# Substitutions in a minibinder designed against ZapA

The target is the cell division protein ZapA from Falseniella ignava. Its site combines an exposed strand, around a tyrosine, with a largely hydrophobic helical face bordered by charged residues. All structures and binding effects described here are computed predictions, not measurements.

Target sequence: MHKRFRTTINGKDYVITGEKSAQHMDVVIDLLKTQLEQLHHIDPTLDTTDRCILMAINAISDSLSRENRIKQLEEEIQAIKSQNGMNFK

Starting binder, 71 residues: MRYISTSYDPKTGKLRVDHNLDKNDEDDALVYVAAVVDLAAEALEKNPGNSKIQQDLARQALELITDFLRS

A model of the two together, with the target as the first chain:
Amino acid sequence: MHKRFRTTINGKDYVITGEKSAQHMDVVIDLLKTQLEQLHHIDPTLDTTDRCILMAINAISDSLSRENRIKQLEEEIQAIKSQNGMNFK
Amino acid sequence: MRYISTSYDPKTGKLRVDHNLDKNDEDDALVYVAAVVDLAAEALEKNPGNSKIQQDLARQALELITDFLRS
């Protein structure tokens, strides 16, 4: 189900449509804004495009790594259950 | 009025973005990246244990962002 929400950044109004709630998207936007500001302070010679690309690579890589870690942990849990001969919910 | 609409179609495995944002506006770029990063995270979560699908979704998301920023 698509959800539609509005947010304001530096006096500019945005309409965002997606799967997540408005509060979720506001949190994500604010976190990323803070990360861009931090990158500017570390290296002011990086333009916005480069900072955005670096941030996107890191965020997507982290999401993929978390999914791989979840798969590994689920496999480990199944192995422990088989060793113990127990079933649980 | 500035807008961005994201969606994931599990039947085709495709991420889609419709928008009127300007890559040269720093706030627009932030919004675009945030929306696509969040779309990717959600699509990954909808495909637990499917590493091949998850890798393709990550690739699609990065291509959407780099294509927008390099446009």
């Amino acid at each position: 189900m698509h959800k539609r929400f509005r947010t304001t950044i530096n006096g500019k109004d945005y309409v965002i449509t997606g799967e997540k709630s408005a509060q979720h998207m506001d949190v994500v936007i604010d976190l990323l804004k803070t990360q861009l500001e931090q990158l500017h302070h570390i290296d002011p010679t990086l333009d916005t495009t480069d900072r955005c690309i670096l941030m996107a690579i890191n965020a997507i890589s982290d999401s993929l790594s978390r999914e791989n870690r979840i798969k590994q942990l689920e496999e480990e849990i199944q192995a422990i259950k088989s060793q113990n001969g127990m079933n649980f919910k | 009025m500035r807008y961005i609409s994201t969606s994931y179609d599990p039947k085709t495995g495709k991420l889609r973005v419709d928008h009127n944002l300007d890559k040269n506006d720093e706030d627009d770029a932030l919004v675009y990246v945030a929306a696509v990063v969040d779309l990717a995270a959600e699509a990954l979560e909808k495909n637990p244990g499917n590493s091949k699908i998850q890798q393709d979704l990550a690739r699609q998301a990065l291509e959407l962002i780099t294509d927008f920023l390099r446009s």

Each mutant is built on, and compared with, the current lead, initially the starting binder. Substitutions always refer to the binder.

## The paired strand and helical face

The p.Arg2Leu, p.Leu30Arg, p.Asp38Glu, p.Ala58Lys mutant is predicted to bind less strongly. Binder Leu2 keeps the strand pairing and removes a like charge near target Lys12. However, binder Arg30 brings charge beside target Leu32, Lys33 and Leu36, a plausible cost despite its hydrogen bond to the backbone of target Ile29.

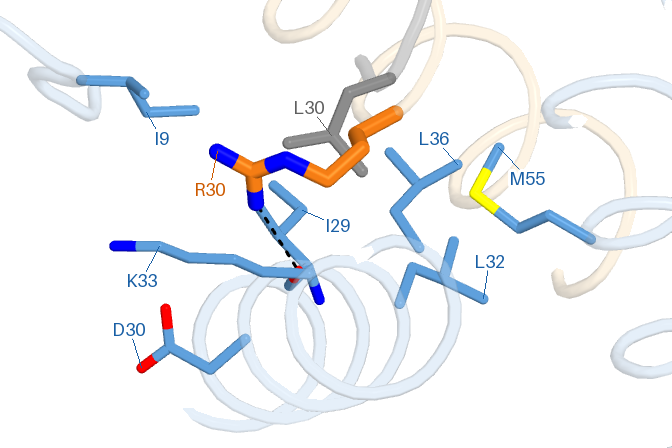
The p.Leu30Arg substitution near target Ile29, Leu32 and Lys33, with the old side chain gray, the new one orange and target residues blue. Dashes in these pictures mark polar contacts in a single prediction; the text counts only contacts that most of the models share.

Predicted affinity for the p.Ile4Phe, p.Ile65Tyr mutant falls sharply. Binder Phe4 adds contact with target Met25, and binder Tyr65 still meets target Ala56. The rings may displace neighbors, since binder Asp28 loses its packing and a backbone hydrogen bond with target Tyr14.

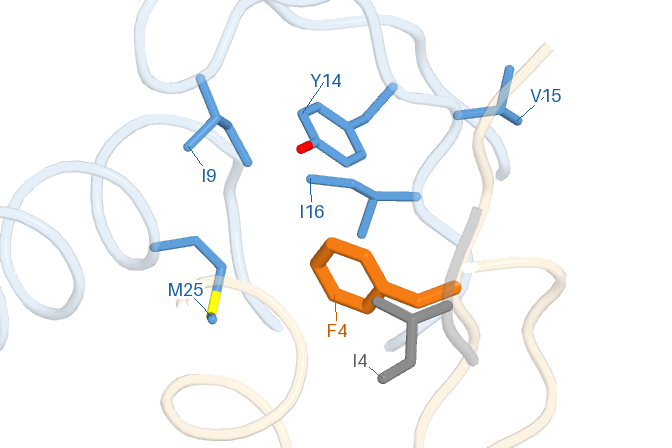
The p.Ile4Phe substitution near target Ile16 and Met25.

What p.Ser7Glu with p.Leu44Ile produces is essentially unaltered predicted binding. Binder Glu7 contacts target His2 more fully. Binder Ile44 gives up target Ser63 but retains Leu64 and Glu67, suggesting that either aliphatic isomer serves.

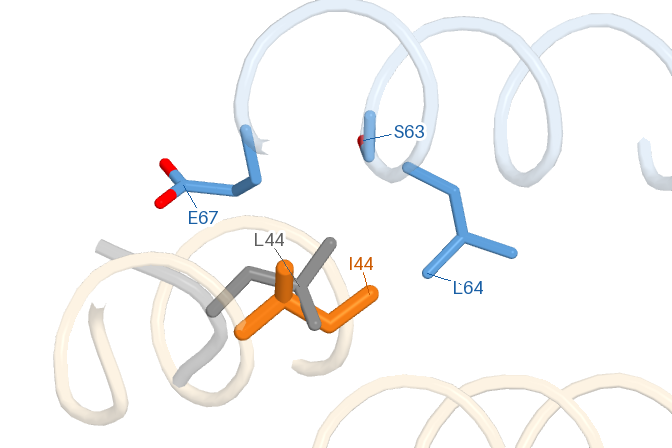
The p.Leu44Ile substitution near target Ser63, Leu64 and Glu67.

In this model, p.Asp25Gln with p.Ala58Phe appears to leave the binder worse at binding ZapA. Binder Gln25 replaces a salt bridge to target Lys12 with a hydrogen bond, while the bulky binder Phe58 contacts target Ile60 instead of Leu64. Either change could be responsible.

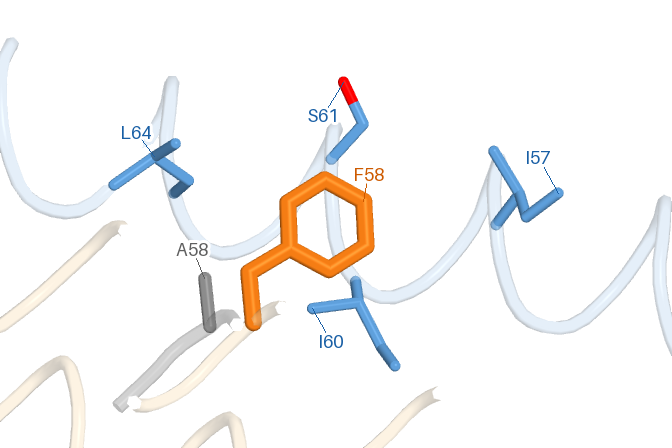
The p.Ala58Phe substitution near target Ile60 and Leu64.

With p.Ile4Met and p.Asp38Thr, the binder is predicted to hold the target more firmly. Binder Met4 keeps the strand pairing but loses target Ile16. Binder Thr38 trades a hydrogen bond to target His24 for contact with Lys20, and its neutral side chain may suit the adjoining target Met25 better than an acid. This mutant becomes the current lead.

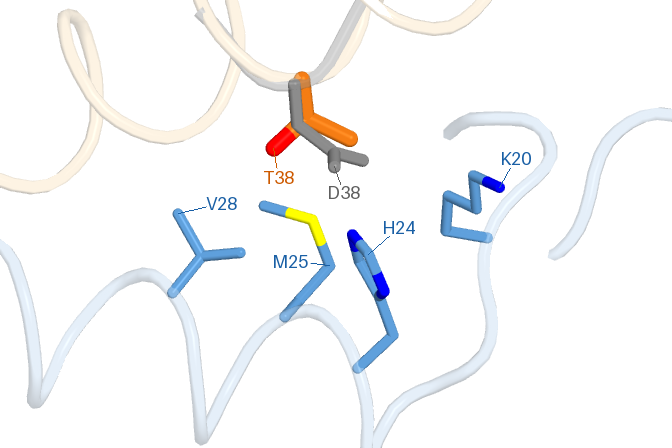
The p.Asp38Thr substitution near target Lys20, His24 and Met25.

The p.Leu21Phe, p.Leu62Met mutant is expected to bind about as strongly. Binder Phe21 still rests against target Tyr14, and binder Met62 against target Ala56, Ile57 and Ile60, so hydrophobic coverage is preserved. The current lead is retained.

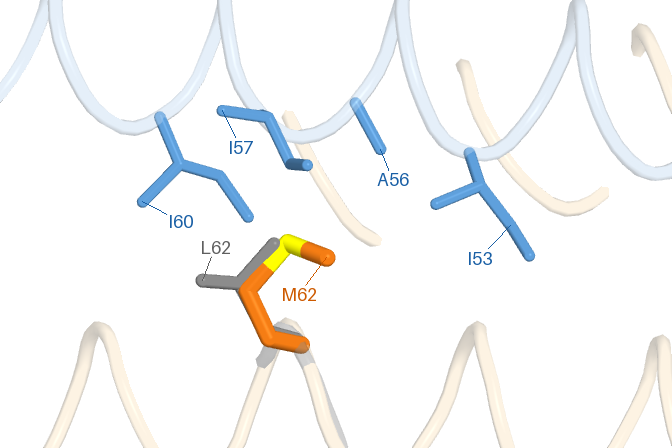
The p.Leu62Met substitution near target Ala56, Ile57 and Ile60.

## Polar contacts and the first binder helix

Predicted affinity for the p.Glu26Arg, p.Gln55Asn mutant goes down. Binder Glu26 forms a hydrogen bond with target Thr48 and a salt bridge with Arg51, whereas the arginine makes no stable contact. Binder residue 55 only grazes target Leu64 in either form, so charge reversal is the likelier cause.

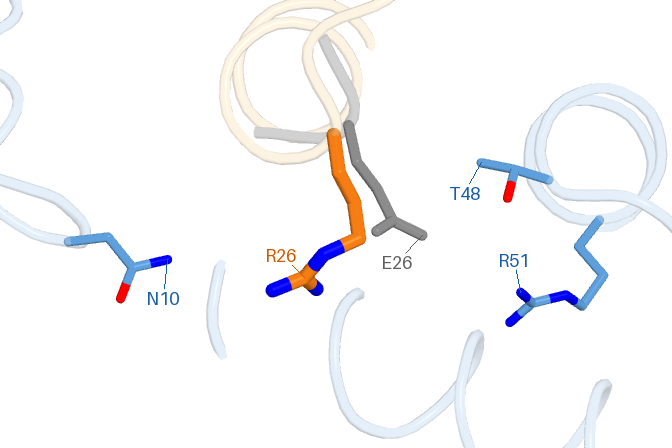
The p.Glu26Arg substitution near target Thr48 and Arg51.

The pair p.Asp28Leu and p.Lys46Arg produces much weaker modelled binding. Binder Leu28 touches target Tyr14 but lacks the aspartate's hydrogen bonds to it. Binder Arg46, although still positive, loses the salt bridge to target Glu19, suggesting that geometry matters alongside charge.

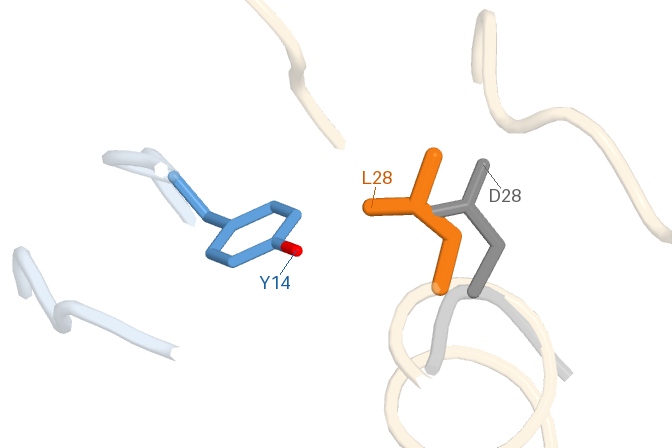
The p.Asp28Leu substitution beside target Tyr14.

In this model, p.Val33Tyr with p.Ala35Arg leaves the binder far worse at binding ZapA. In the current lead, binder Val33 sits against target Met55 and Ala56, and binder Ala35 skims target Met25. Crowding is plausible, but the mutant cannot be placed reliably, so its contacts are unknown.

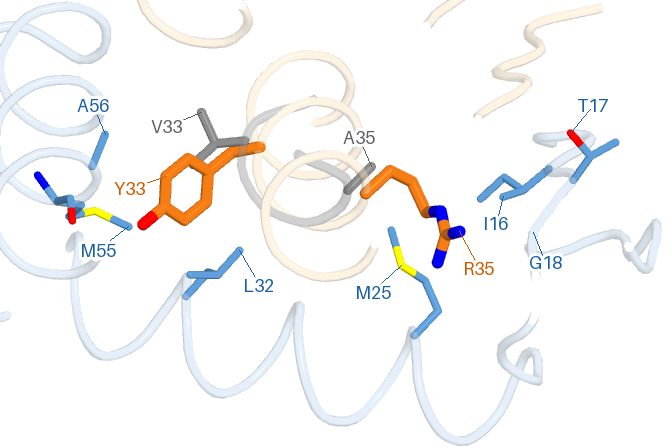
The p.Val33Tyr and p.Ala35Arg substitutions with target Met25, Met55 and Ala56.

With p.Arg2Lys, p.Asp27Met, p.Lys46Ile and p.Thr66Val, the binder is expected to hold the target less firmly. Binder Lys2 loses a backbone hydrogen bond to target Asp13, while binder Val66 keeps target Ile53. The probable cost is polar: binder Met27 forfeits bonds to target Asn10 and Lys12, and binder Ile46 cannot pair with target Glu19.

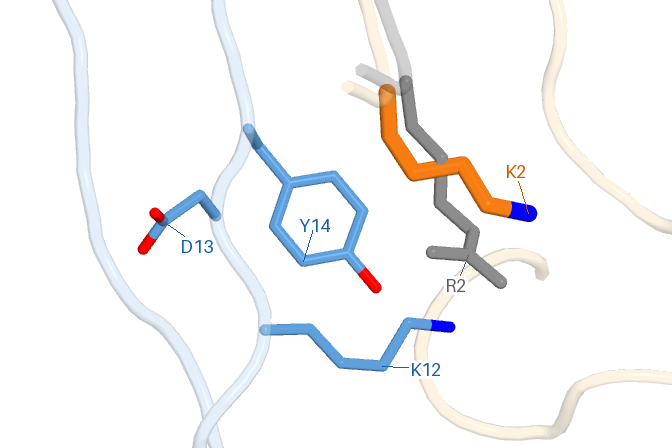
The p.Arg2Lys substitution near target Lys12, Asp13 and Tyr14.

The p.Val31Ser, p.Glu42Lys mutant is predicted to bind far less strongly. Small, polar binder Ser31 keeps target Tyr14 but loses Ile16, presumably leaving hydrophobic surface poorly covered. Reversing the charge of binder residue 42 merely exchanges one like-charged neighbor, target Glu19, for another, Lys20.

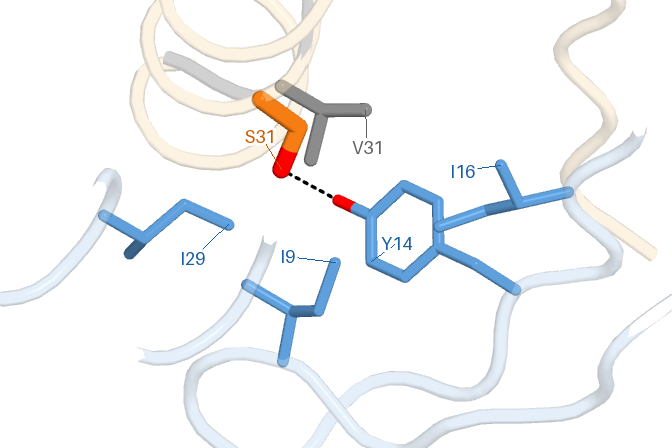
The p.Val31Ser substitution near target Tyr14 and Ile16.

## Both binder helices and the adjoining strand

Predicted affinity for the p.Ile65Lys, p.Thr66Phe mutant drops steeply. The original binder residues contact target Ala56 and Ile53, respectively. Charge and added bulk may fit this nonpolar patch badly, although no dependable binding arrangement emerges to test that explanation.

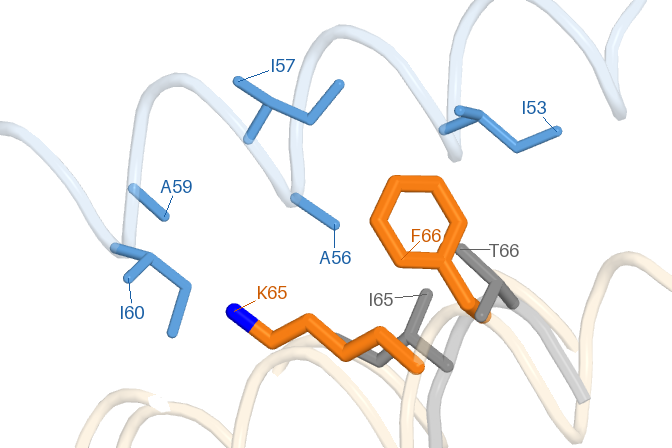
The p.Ile65Lys and p.Thr66Phe substitutions with target Ile53 and Ala56.

What p.Ala35Gln with p.Glu45Arg produces is tighter predicted binding. Binder Gln35 extends to target Ile16 and Met25, where alanine has little contact. Binder Arg45 replaces a like-charge pairing with a salt bridge to target Glu67 and also touches Ile70. Both changes plausibly help, and this mutant becomes the current lead.

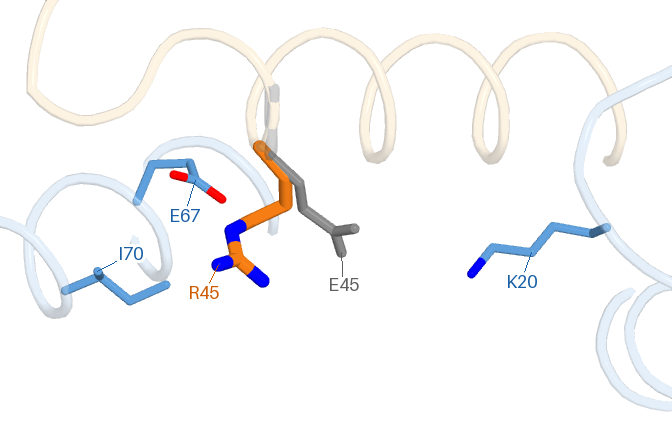
The p.Glu45Arg substitution near target Glu67 and Ile70.

In this model, p.Ala58Thr with p.Ala61Ile appears to leave the binder much worse at binding ZapA. Both new side chains meet target Ile60, and binder residue 58 loses target Leu64. Branched residues may need more room than the closely packed helices allow, and they favor helices less than alanine does.

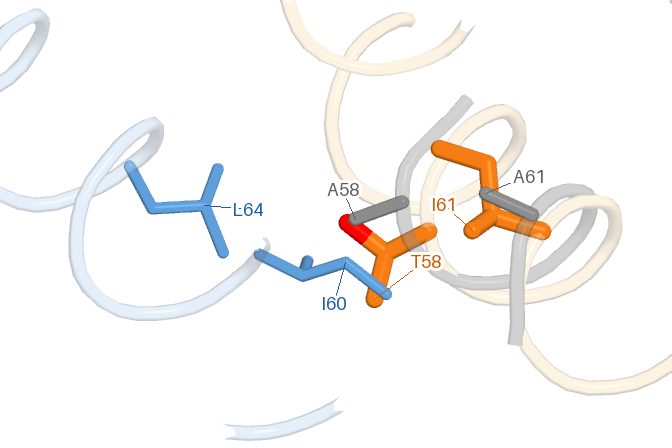
The p.Ala58Thr and p.Ala61Ile substitutions near target Ile60 and Leu64.

With p.Asp28Glu, p.Val31Ile, p.Ala34Tyr and p.Leu62Tyr, the binder's predicted hold is far looser. Binder Ile31 and Tyr34 gain hydrophobic contacts, including target Ile29 and Val28, respectively. Yet binder Glu28 exchanges hydrogen bonds to target Tyr14 for a salt bridge to Lys12, and binder Tyr62 loses target Ala56 and Ile60. These losses may outweigh the added packing.

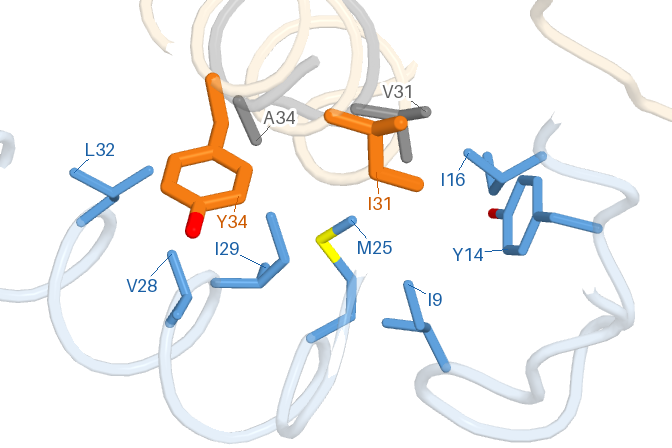
The p.Val31Ile and p.Ala34Tyr substitutions near target Tyr14, Val28 and Ile29.

The p.Met4Ile, p.Thr12Lys, p.Val37Thr, p.Lys52Glu mutant is predicted to bind more strongly. Restored binder Ile4 regains target Ile16, and binder Thr37 contacts target Ala56 and Ile60 as well as Ala59. Binder residues 12 and 52 make no persistent target contact before or after, so packing is the more evident explanation. This mutant becomes the current lead.

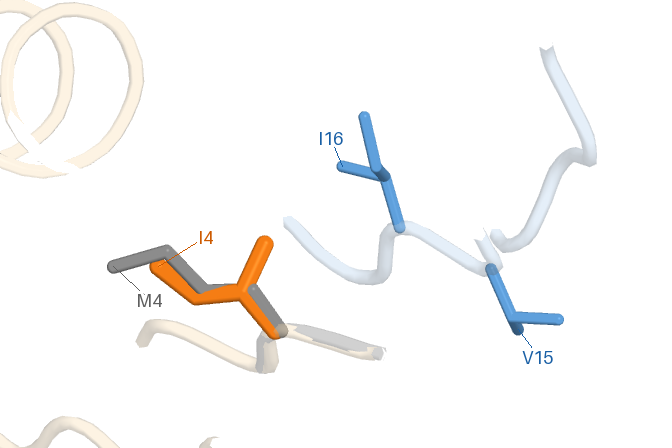
The p.Met4Ile substitution near target Val15 and Ile16.

Predicted affinity for the p.Ser5Tyr, p.Asp27Ser, p.Val31Tyr, p.Ile65Met mutant goes down substantially. Both binder tyrosines add contacts along the target strand, and binder Met65 adds target Ile60. However, binder Ser27 loses the salt bridge to target Lys12, and the backbone bond between binder Thr6 and target Thr17 disappears, perhaps because the rings disturb strand pairing.

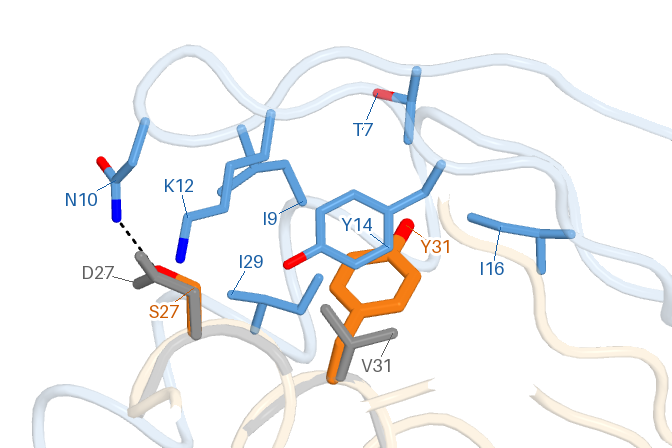
The p.Val31Tyr and p.Asp27Ser substitutions near target Asn10, Lys12 and Tyr14.

The pair p.Arg2Ile and p.Ala58Leu produces much weaker computed binding. Binder Ile2 preserves the strand contacts, while binder Leu58 adds target Ile60 to Leu64. These contacts do not explain the decline, although the salt bridge to target Lys12 moves from binder Asp27 to Asp28, and crowding at position 58 is possible.

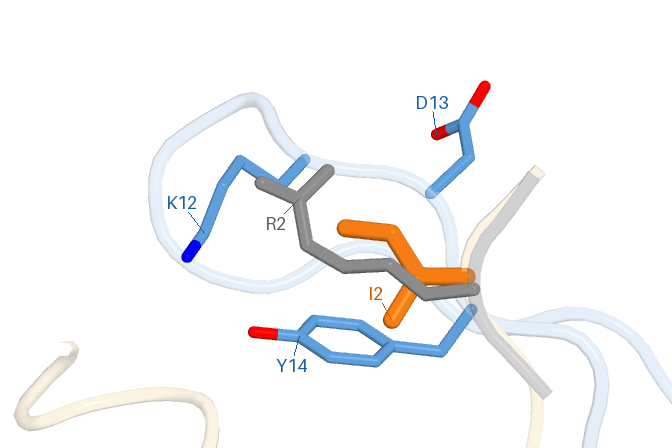
The p.Arg2Ile substitution near target Lys12 and Tyr14.

## The interface as a whole

The best design carries p.Thr12Lys, p.Ala35Gln, p.Val37Thr, p.Asp38Thr, p.Glu45Arg and p.Lys52Glu, with its original Ile4 restored. Its interface is modelled with confidence, and it is predicted to bind far better than the starting binder.

Final sequence: MRYISTSYDPKKGKLRVDHNLDKNDEDDALVYVAQVTTLAAEALRKNPGNSEIQQDLARQALELITDFLRS

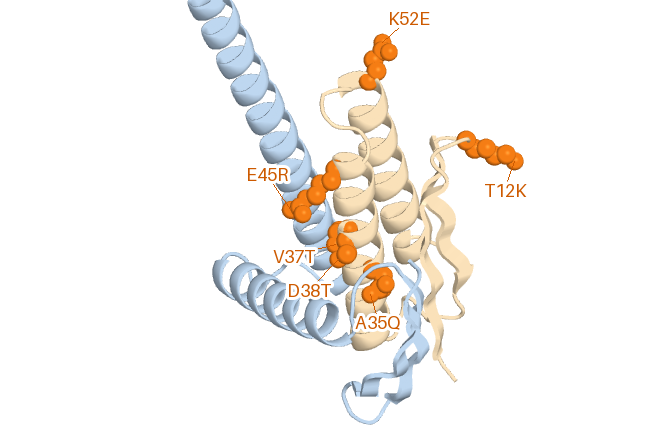
The final complex, with the target pale blue, the binder pale orange and side chains differing from the start as orange spheres.

Because substitutions come in groups, individual preferences remain inferences. The predictions favor a binder strand whose residues 2, 4 and 6 pair with the backbone of target Val15 and Thr17. They also favor short acids at binder positions 25, 27 and 28, facing target Asn10, Lys12 and Tyr14, with binder Glu26 near target Thr48 and binder Lys46 opposite target Glu19. Binder Arg45 suits target Glu67, although the final model shows packing there without the salt bridge.

On the hydrophobic surface, the predictions favor moderate size: binder Leu30, Val31, Val33 and Ile65, leucine or isoleucine at 44, and leucine or methionine at 62. Neutral binder Gln35 and Thr38 cover target Met25, binder Thr37 meets target Ala59, and binder Ala58 and Ala61 lie close to target Leu64 and Ile60. The predictions weigh against enlarging those two alanines, placing rings or charges in the tightly packed core, and trading established polar bonds for extra bulk.